A binder for this site on a BLUF domain-containing protein from Sphingomonadales faces a mixed chemical problem. An exposed strand edge offers backbone hydrogen bonds, a largely nonpolar surface runs from that strand to a neighbouring helix, and charged side chains line the rim. All structures and binding effects described here are computed predictions, not measurements.

Target sequence: MLQIVYISTATGTVDTAAILTTSRRNNARDGLTGLLYTNGKRFLQVLEGDIANVERALGRIDADPRHRAMVVLSSRDVNAREFGGWAMAERVAGDDGDAFVARVRALVAQASPSVRATFDGFVQLHRAA

Starting binder, 63 residues: MVEARIYVYEEKGRVVIELYMKKPGKSKWLFMAKLSAKIEDKEEAFEIFEELYEAYKRIVESL

Structure prediction before any mutation:
Amino acid sequence: MLQIVYISTATGTVDTAAILTTSRRNNARDGLTGLLYTNGKRFLQVLEGDIANVERALGRIDADPRHRAMVVLSSRDVNAREFGGWAMAERVAGDDGDAFVARVRALVAQASPSVRATFDGFVQLHRAA
Amino acid sequence: MVEARIYVYEEKGRVVIELYMKKPGKSKWLFMAKLSAKIEDKEEAFEIFEELYEAYKRIVESL
Repeated sequence: MLQIVYISTATGTVDTAAILTTSRRNNARDGLTGLLYTNGKRFLQVLEGDIANVERALGRIDADPRHRAMVVLSSRDVNAREFGGWAMAERVAGDDGDAFVARVRALVAQASPSVRATFDGFVQLHRAA
Repeated sequence: MVEARIYVYEEKGRVVIELYMKKPGKSKWLFMAKLSAKIEDKEEAFEIFEELYEAYKRIVESL
């Protein structure tokens, strides 16, 4: 199966609730697992699943006007899913930055070193050293 | 301490940035990332690479 990791740049205000609703529906339909995160400026997503369904999803994502400048970070053939389902990483009310970072690290703990580094680096951009 | 090799090239209308790193005291180069984007988005691709570089370094140090 195919696993893709990409970052892209938001074109306007990010409506995370709307994105979650649409993405959960589409990914459940297509048997796609992975993780989406946004810091408001950029989107970071890993998607994995059947090659045809992943490629179709990427075509839909590339055409989505809510972002631009898609940069593929990784494209790998994987023997087994590294994610149990599709999720969106969100800070909840009352979370501090350390708790959120720890949650993201747990979500990617079984992923390749490059996927872990990508999510770790991207999430850390919102924290002072 | 961590050594890096960065390869930049263009292929079929895309810019590609490859990153390899070597942990201090080891002899093996590790593949860390291969970024690709449409050539018109080259500036964003480099910006994203720079934003993530330190994170790649930290993960290599923890291996």

The binder's strand 3 pairs with target V72, while its helix 1 lies across target I7, V71 and the helical stretch from A117 to L125. Each round edits the current lead, initially this starting design. Residues belong to the binder unless marked as the target's.

Q: What does A45->I do in helix 1?

A: Predicted binding is far weaker. A45 rests against target V71, and the isoleucine variant has no reliable modelled placement. A branched side chain probably needs more room than this spot allows.

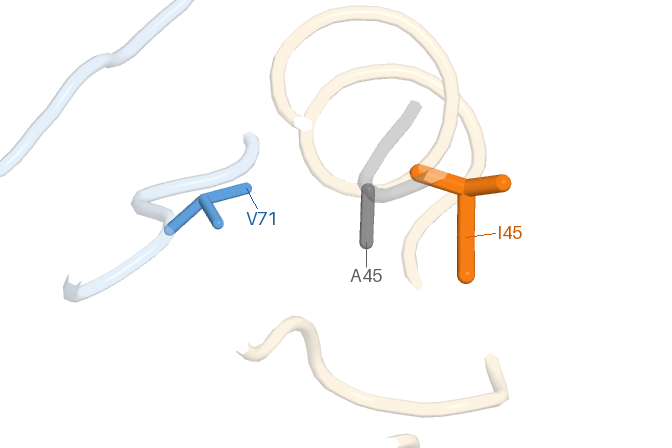
A45->I near target V71, overlaid on the earlier pose, with the old side chain gray, the new one orange and target residues blue. Each close-up shows one of several predicted models, with close polar atoms joined by dashes; the text follows the consensus of the predictions, so the two can differ.

Q: How does L35->Q fare on strand 3?

A: Predicted binding is about the same, so the current lead stays. Leucine covers target V71 and L73, whereas glutamine keeps only L73. The position seems to tolerate some polarity.

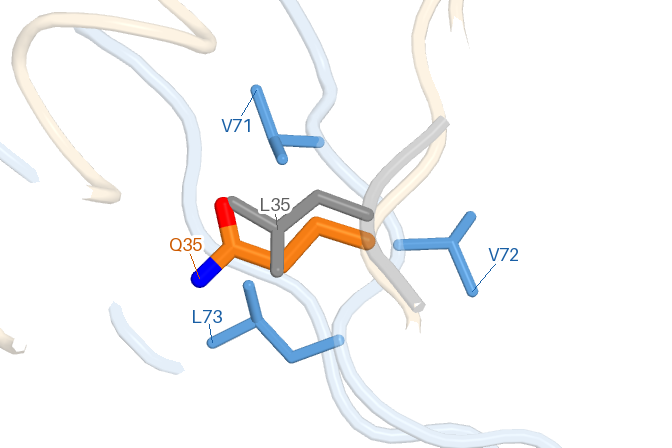
L35->Q beside target V71, V72 and L73.

Q: What about S36->V/I59->M?

A: The pair is predicted to strengthen binding and becomes the current lead. Position 36 keeps its backbone hydrogen bond to target V72, and valine generally suits strands. Late in helix 1, I59 touches only target A117, while the longer methionine also reaches target P113 and R116. Either edit could supply the gain.

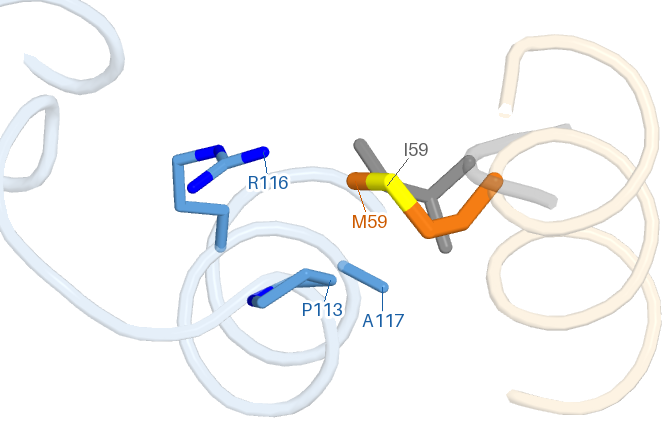
I59->M with target P113, R116 and A117.

Q: What follows from K38->N/A55->N?

A: Predicted binding is weaker. On strand 3, neutral N38 gives up lysine's salt bridge to target D62. N55 settles against target G121, but L52 loses that same contact, A45 leaves target V71, and M32 loses a backbone hydrogen bond to target S114. Lost charge or a shifted helix could be responsible.

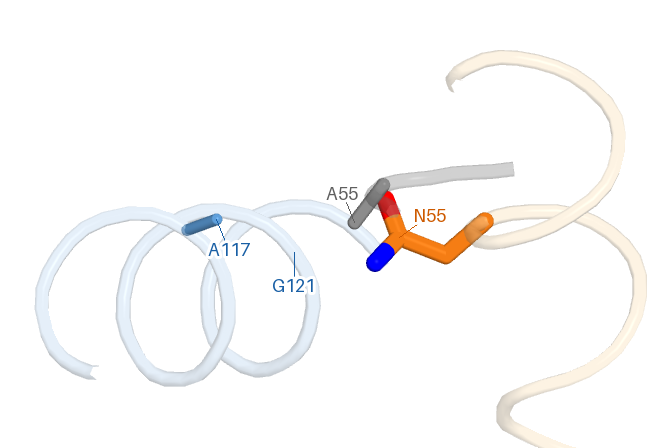
A55->N with target A117 and G121.

Q: How does the binder respond to A37->V/D41->E/L52->A/Y56->M?

A: These edits are predicted to weaken binding greatly, and no dependable bound arrangement emerges. In the current lead, A37 meets target V71, D41 meets target A69, L52 covers target G121 and F122, and Y56 hydrogen-bonds to target T118. Stripping away helix contacts while crowding the strand is a plausible cause.

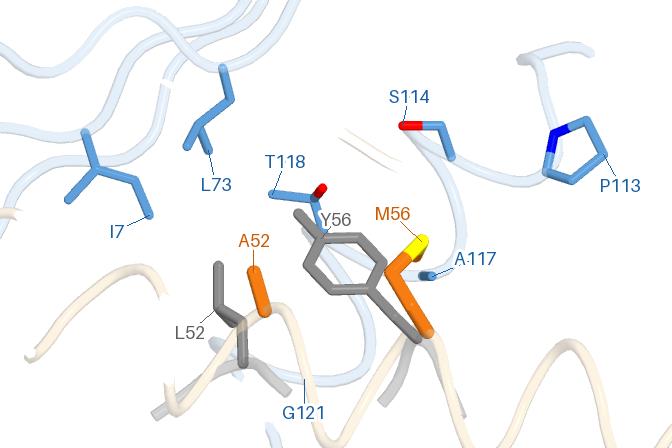
L52->A/Y56->M overlaid on the earlier pose, with target residues including A117, T118 and G121.

Q: What happens with A37->L/I48->Q?

A: Predicted binding is much weaker, and the binder's placement becomes uncertain. Both original residues touch target V71, with I48 also against target I7 and R42. Extra bulk and a buried amide may both disturb this snug, mostly nonpolar patch.

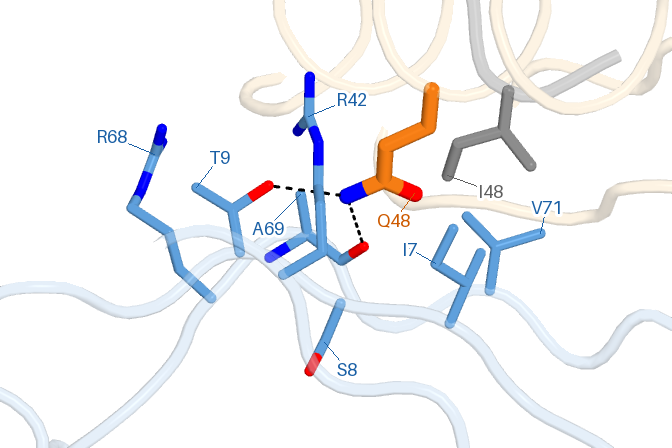
I48->Q among target residues including I7, R42 and V71.

Q: And L35->H/I48->L?

A: This pair is predicted to weaken binding. Histidine retains the contacts with target V71 and L73. Leucine at 48 keeps target I7 and V71 but misses target R42, suggesting that side-chain shape matters there, although the histidine may share the cost.

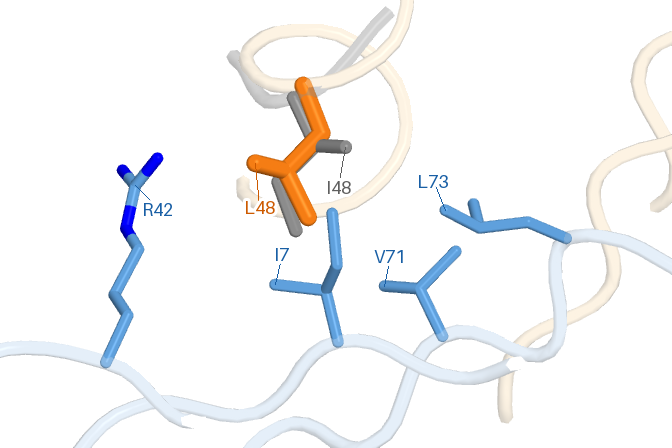
I48->L with target I7, R42, V71 and L73.

Q: What comes of M32->L/L35->A/A37->V/E47->F?

A: Predicted binding is far weaker. Strand 3 appears to slip: K34 replaces V36 as the backbone partner of target V72, and position 37 moves from target V71 to target A69. The links from position 32 to target S114 and from K38 to target D62 disappear. Phenylalanine touches target R42 but cannot reproduce E47's salt bridges to target K41 and R42.

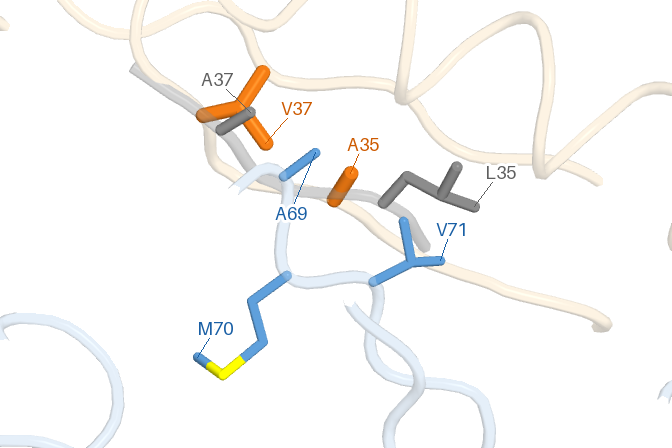
L35->A/A37->V with target A69, M70 and V71, the old binder overlaid on the new pose.

Q: How does V36->E/A37->E/E47->D/Y56->R compare?

A: It is predicted to weaken binding sharply, leaving no trustworthy model of the complex. Charges replace A37 beside target V71 and Y56 beside target A117 and T118, where shedding water would probably be costly. The edits at the strand pairing and the charged rim may also contribute.

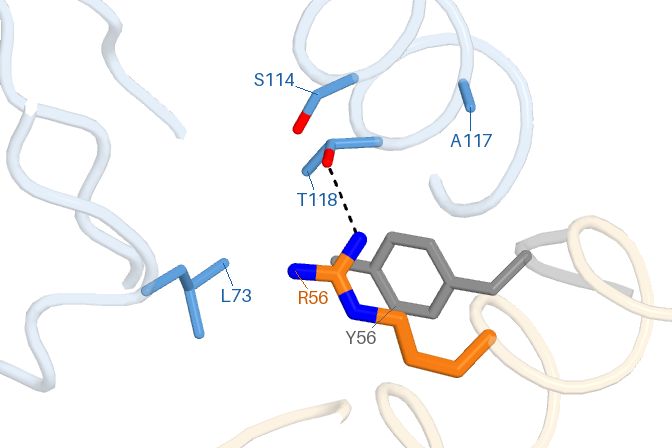
Y56->R with target L73, S114, A117 and T118.

Q: What is the effect of D41->M/E51->D?

A: Predicted binding is much weaker. Both positions keep their partners: target A69 for loop residue 41, and target R42 and L125 for helix residue 51. However, E47 and I48 both lose their hold on target R42. Disturbance around that arginine may matter, though the contacts do not fully explain so large a drop.

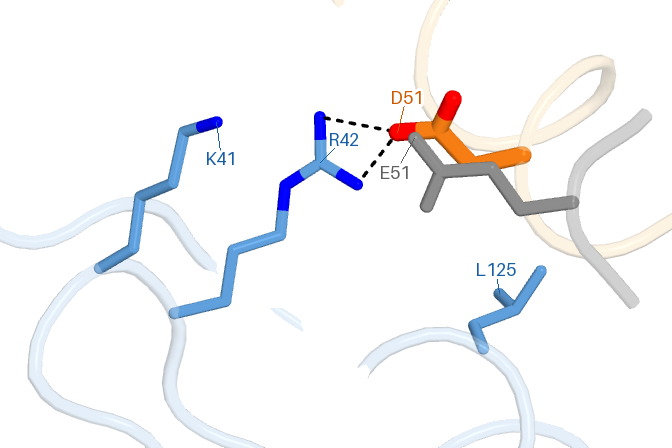
E51->D with target K41, R42 and L125.

Q: What does L35->F do?

A: It leaves predicted binding essentially unchanged and is not kept. The ring covers target V71 and L73 just as leucine does, exchanging one nonpolar surface for another.

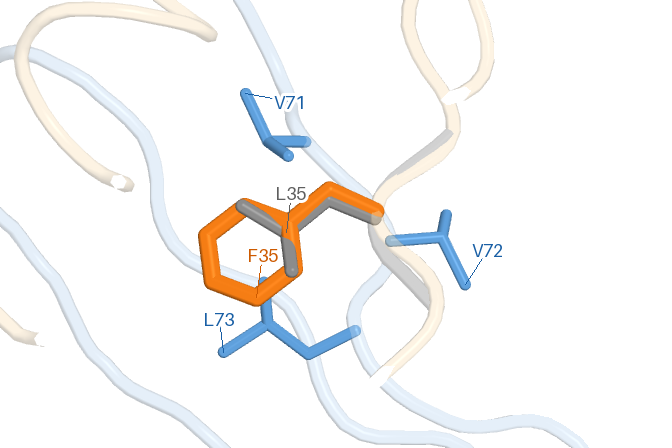
L35->F beside target V71, V72 and L73.

Q: How does Y56->Q fare in helix 1?

A: The edit is predicted to weaken binding. Glutamine preserves the hydrogen bond to target T118 but loses tyrosine's packing against target A117, and M32, A45 and L52 also lose contacts. The ring seems to help seat the binder in a way that a hydrogen bond alone cannot.

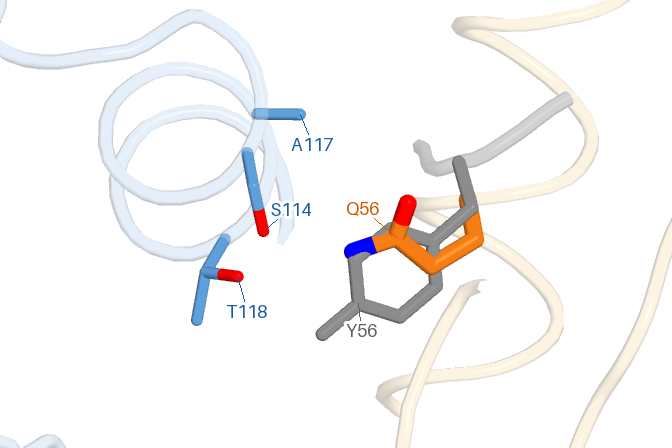
Y56->Q with target S114, A117 and T118.

Q: What about A55->I, one position earlier?

A: Predicted binding holds level, and the current lead stays. Alanine only grazes the target helix, whereas isoleucine lies against target G121, F122 and L125. Elsewhere, E44 and L52 gain contacts while M32, A45 and E51 lose some, so the changes may cancel.

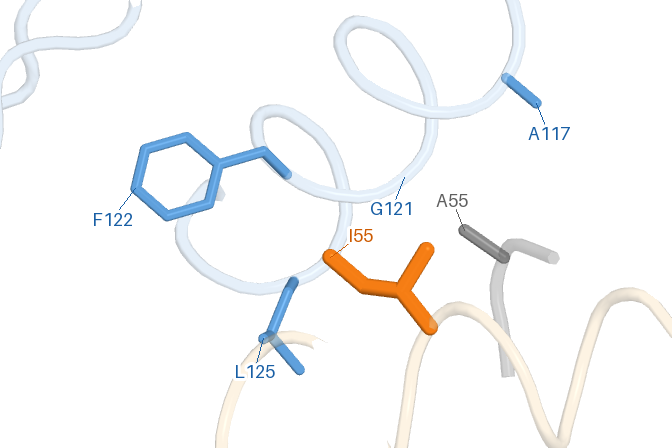
A55->I with target A117, G121, F122 and L125.

Q: What results from R14->E/L35->F?

A: There is little change in predicted binding, and the pair is set aside. Position 14, on strand 2, has no lasting target contact with either charge. Phenylalanine again covers target V71 and L73, and A45 loses its contact with target V71 at no evident net cost.

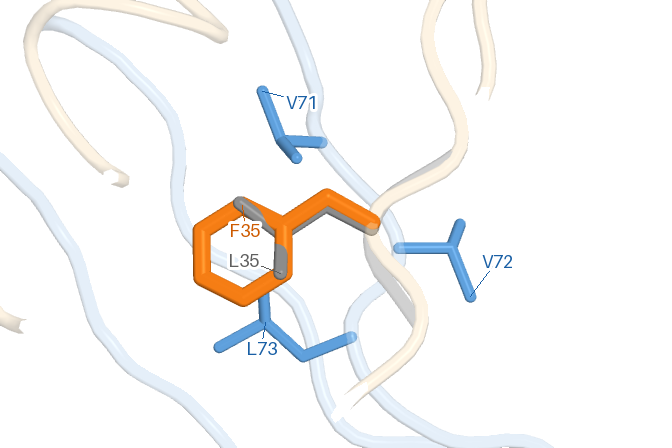
L35->F with target V71, V72 and L73.

Q: What does A33->I do on strand 3?

A: Predicted binding is stronger, making this the current lead. Alanine has no consistent partner, while isoleucine reaches target L73, probably extending the nonpolar interface with a side chain well suited to strands. M59 also trades target R116 for target S114.

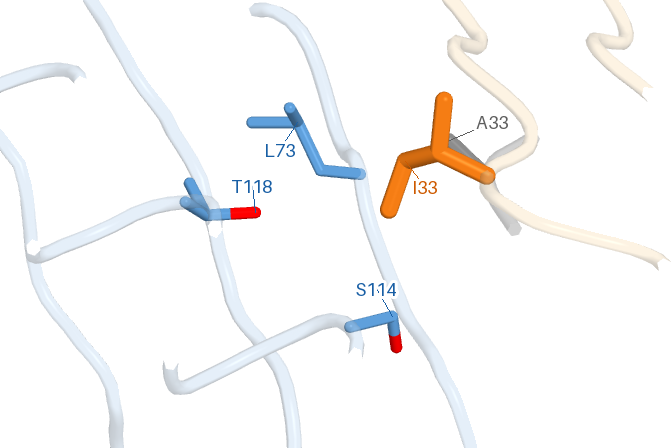
A33->I with target L73, S114 and T118.

Q: How does K34->R/L35->F/E44->D/E51->N compare?

A: The combination is predicted to strengthen binding, and all four edits enter the current lead. R34, like lysine, only brushes the target strand, and F35 keeps target V71 and L73. The shorter D44 loses target T9 but retains salt bridges to target R42 and R68. N51 stays against target L125 while giving up bridges to target K41 and R42, and E47 picks up target K41. K38 loses its bridge to target D62, and M59 leaves target S114. These contacts do not readily explain the gain, and no single edit can be credited.

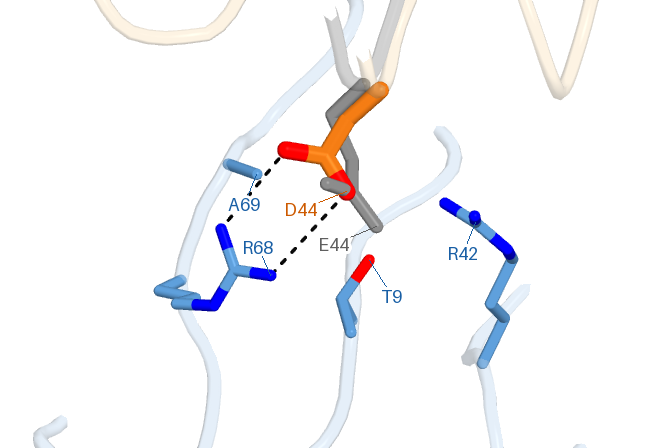
E44->D with target T9, R42, R68 and A69.

Q: What happens with F35->W?

A: Predicted binding is far weaker. Tryptophan still touches target V71 and L73, but A45 and I48 lose target V71, and D44 loses its bridge to target R42. The larger ring may wedge helix 1 away from the target.

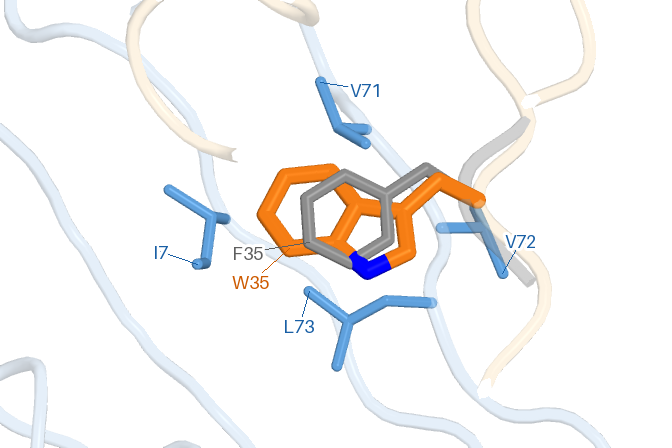
F35->W with target I7, V71, V72 and L73.

Q: What follows from D44->E/A55->S?

A: Predicted binding is about the same, so neither edit is kept. Glutamate retains target R68 and A69 but loses the bridge to target R42, while serine adds a hydrogen bond to the backbone of target A117. The effects may offset each other, or both may be small.

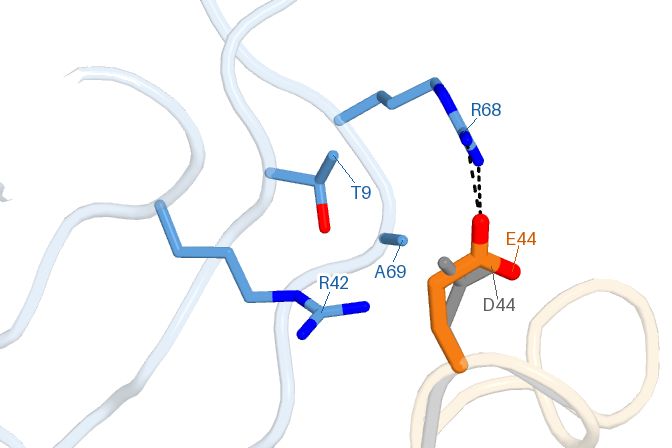
D44->E with target T9, R42, R68 and A69.

The best design overall carries A33->I/K34->R/L35->F/S36->V/E44->D/E51->N/I59->M. Its predicted binding is far stronger than the starting binder's, and its interface is modelled with confidence.

Final sequence: MVEARIYVYEEKGRVVIELYMKKPGKSKWLFMIRFVAKIEDKEDAFEIFENLYEAYKRMVESL

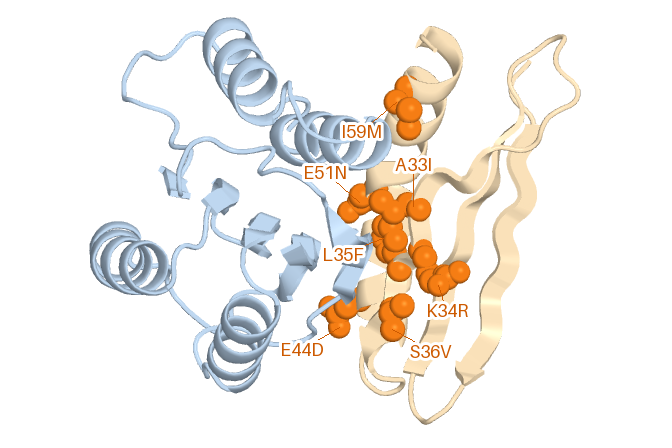
The whole final complex, with the target pale blue, the binder pale orange and side chains that differ from the start as orange spheres.

The predictions favor a binder strand that pairs with target V72 through the backbone at position 36, with nonpolar side chains at 33 and 35 covering target L73 and V71. Isoleucine at 33 is the only edit that improves predicted binding when tried alone. Position 35 accepts leucine, phenylalanine or glutamine, but not tryptophan. Around target V71, the models prefer a small alanine at 45 and, on the evidence of combined edits, alanine at 37 and isoleucine at 48.

Against the target helix, the favored design keeps nonpolar L52, uses Y56 for both packing and a hydrogen bond, and reaches target P113 with M59, while position 55 has some latitude. At the rim, acids at 44 and 47 meet target K41, R42 and R68, R58 pairs with target D120, and position 51 can be neutral. The predictions argue against crowding target V71, placing charges on the nonpolar face, removing the ring at 56, and combinations that shift the strand pairing or separate I48 from target R42.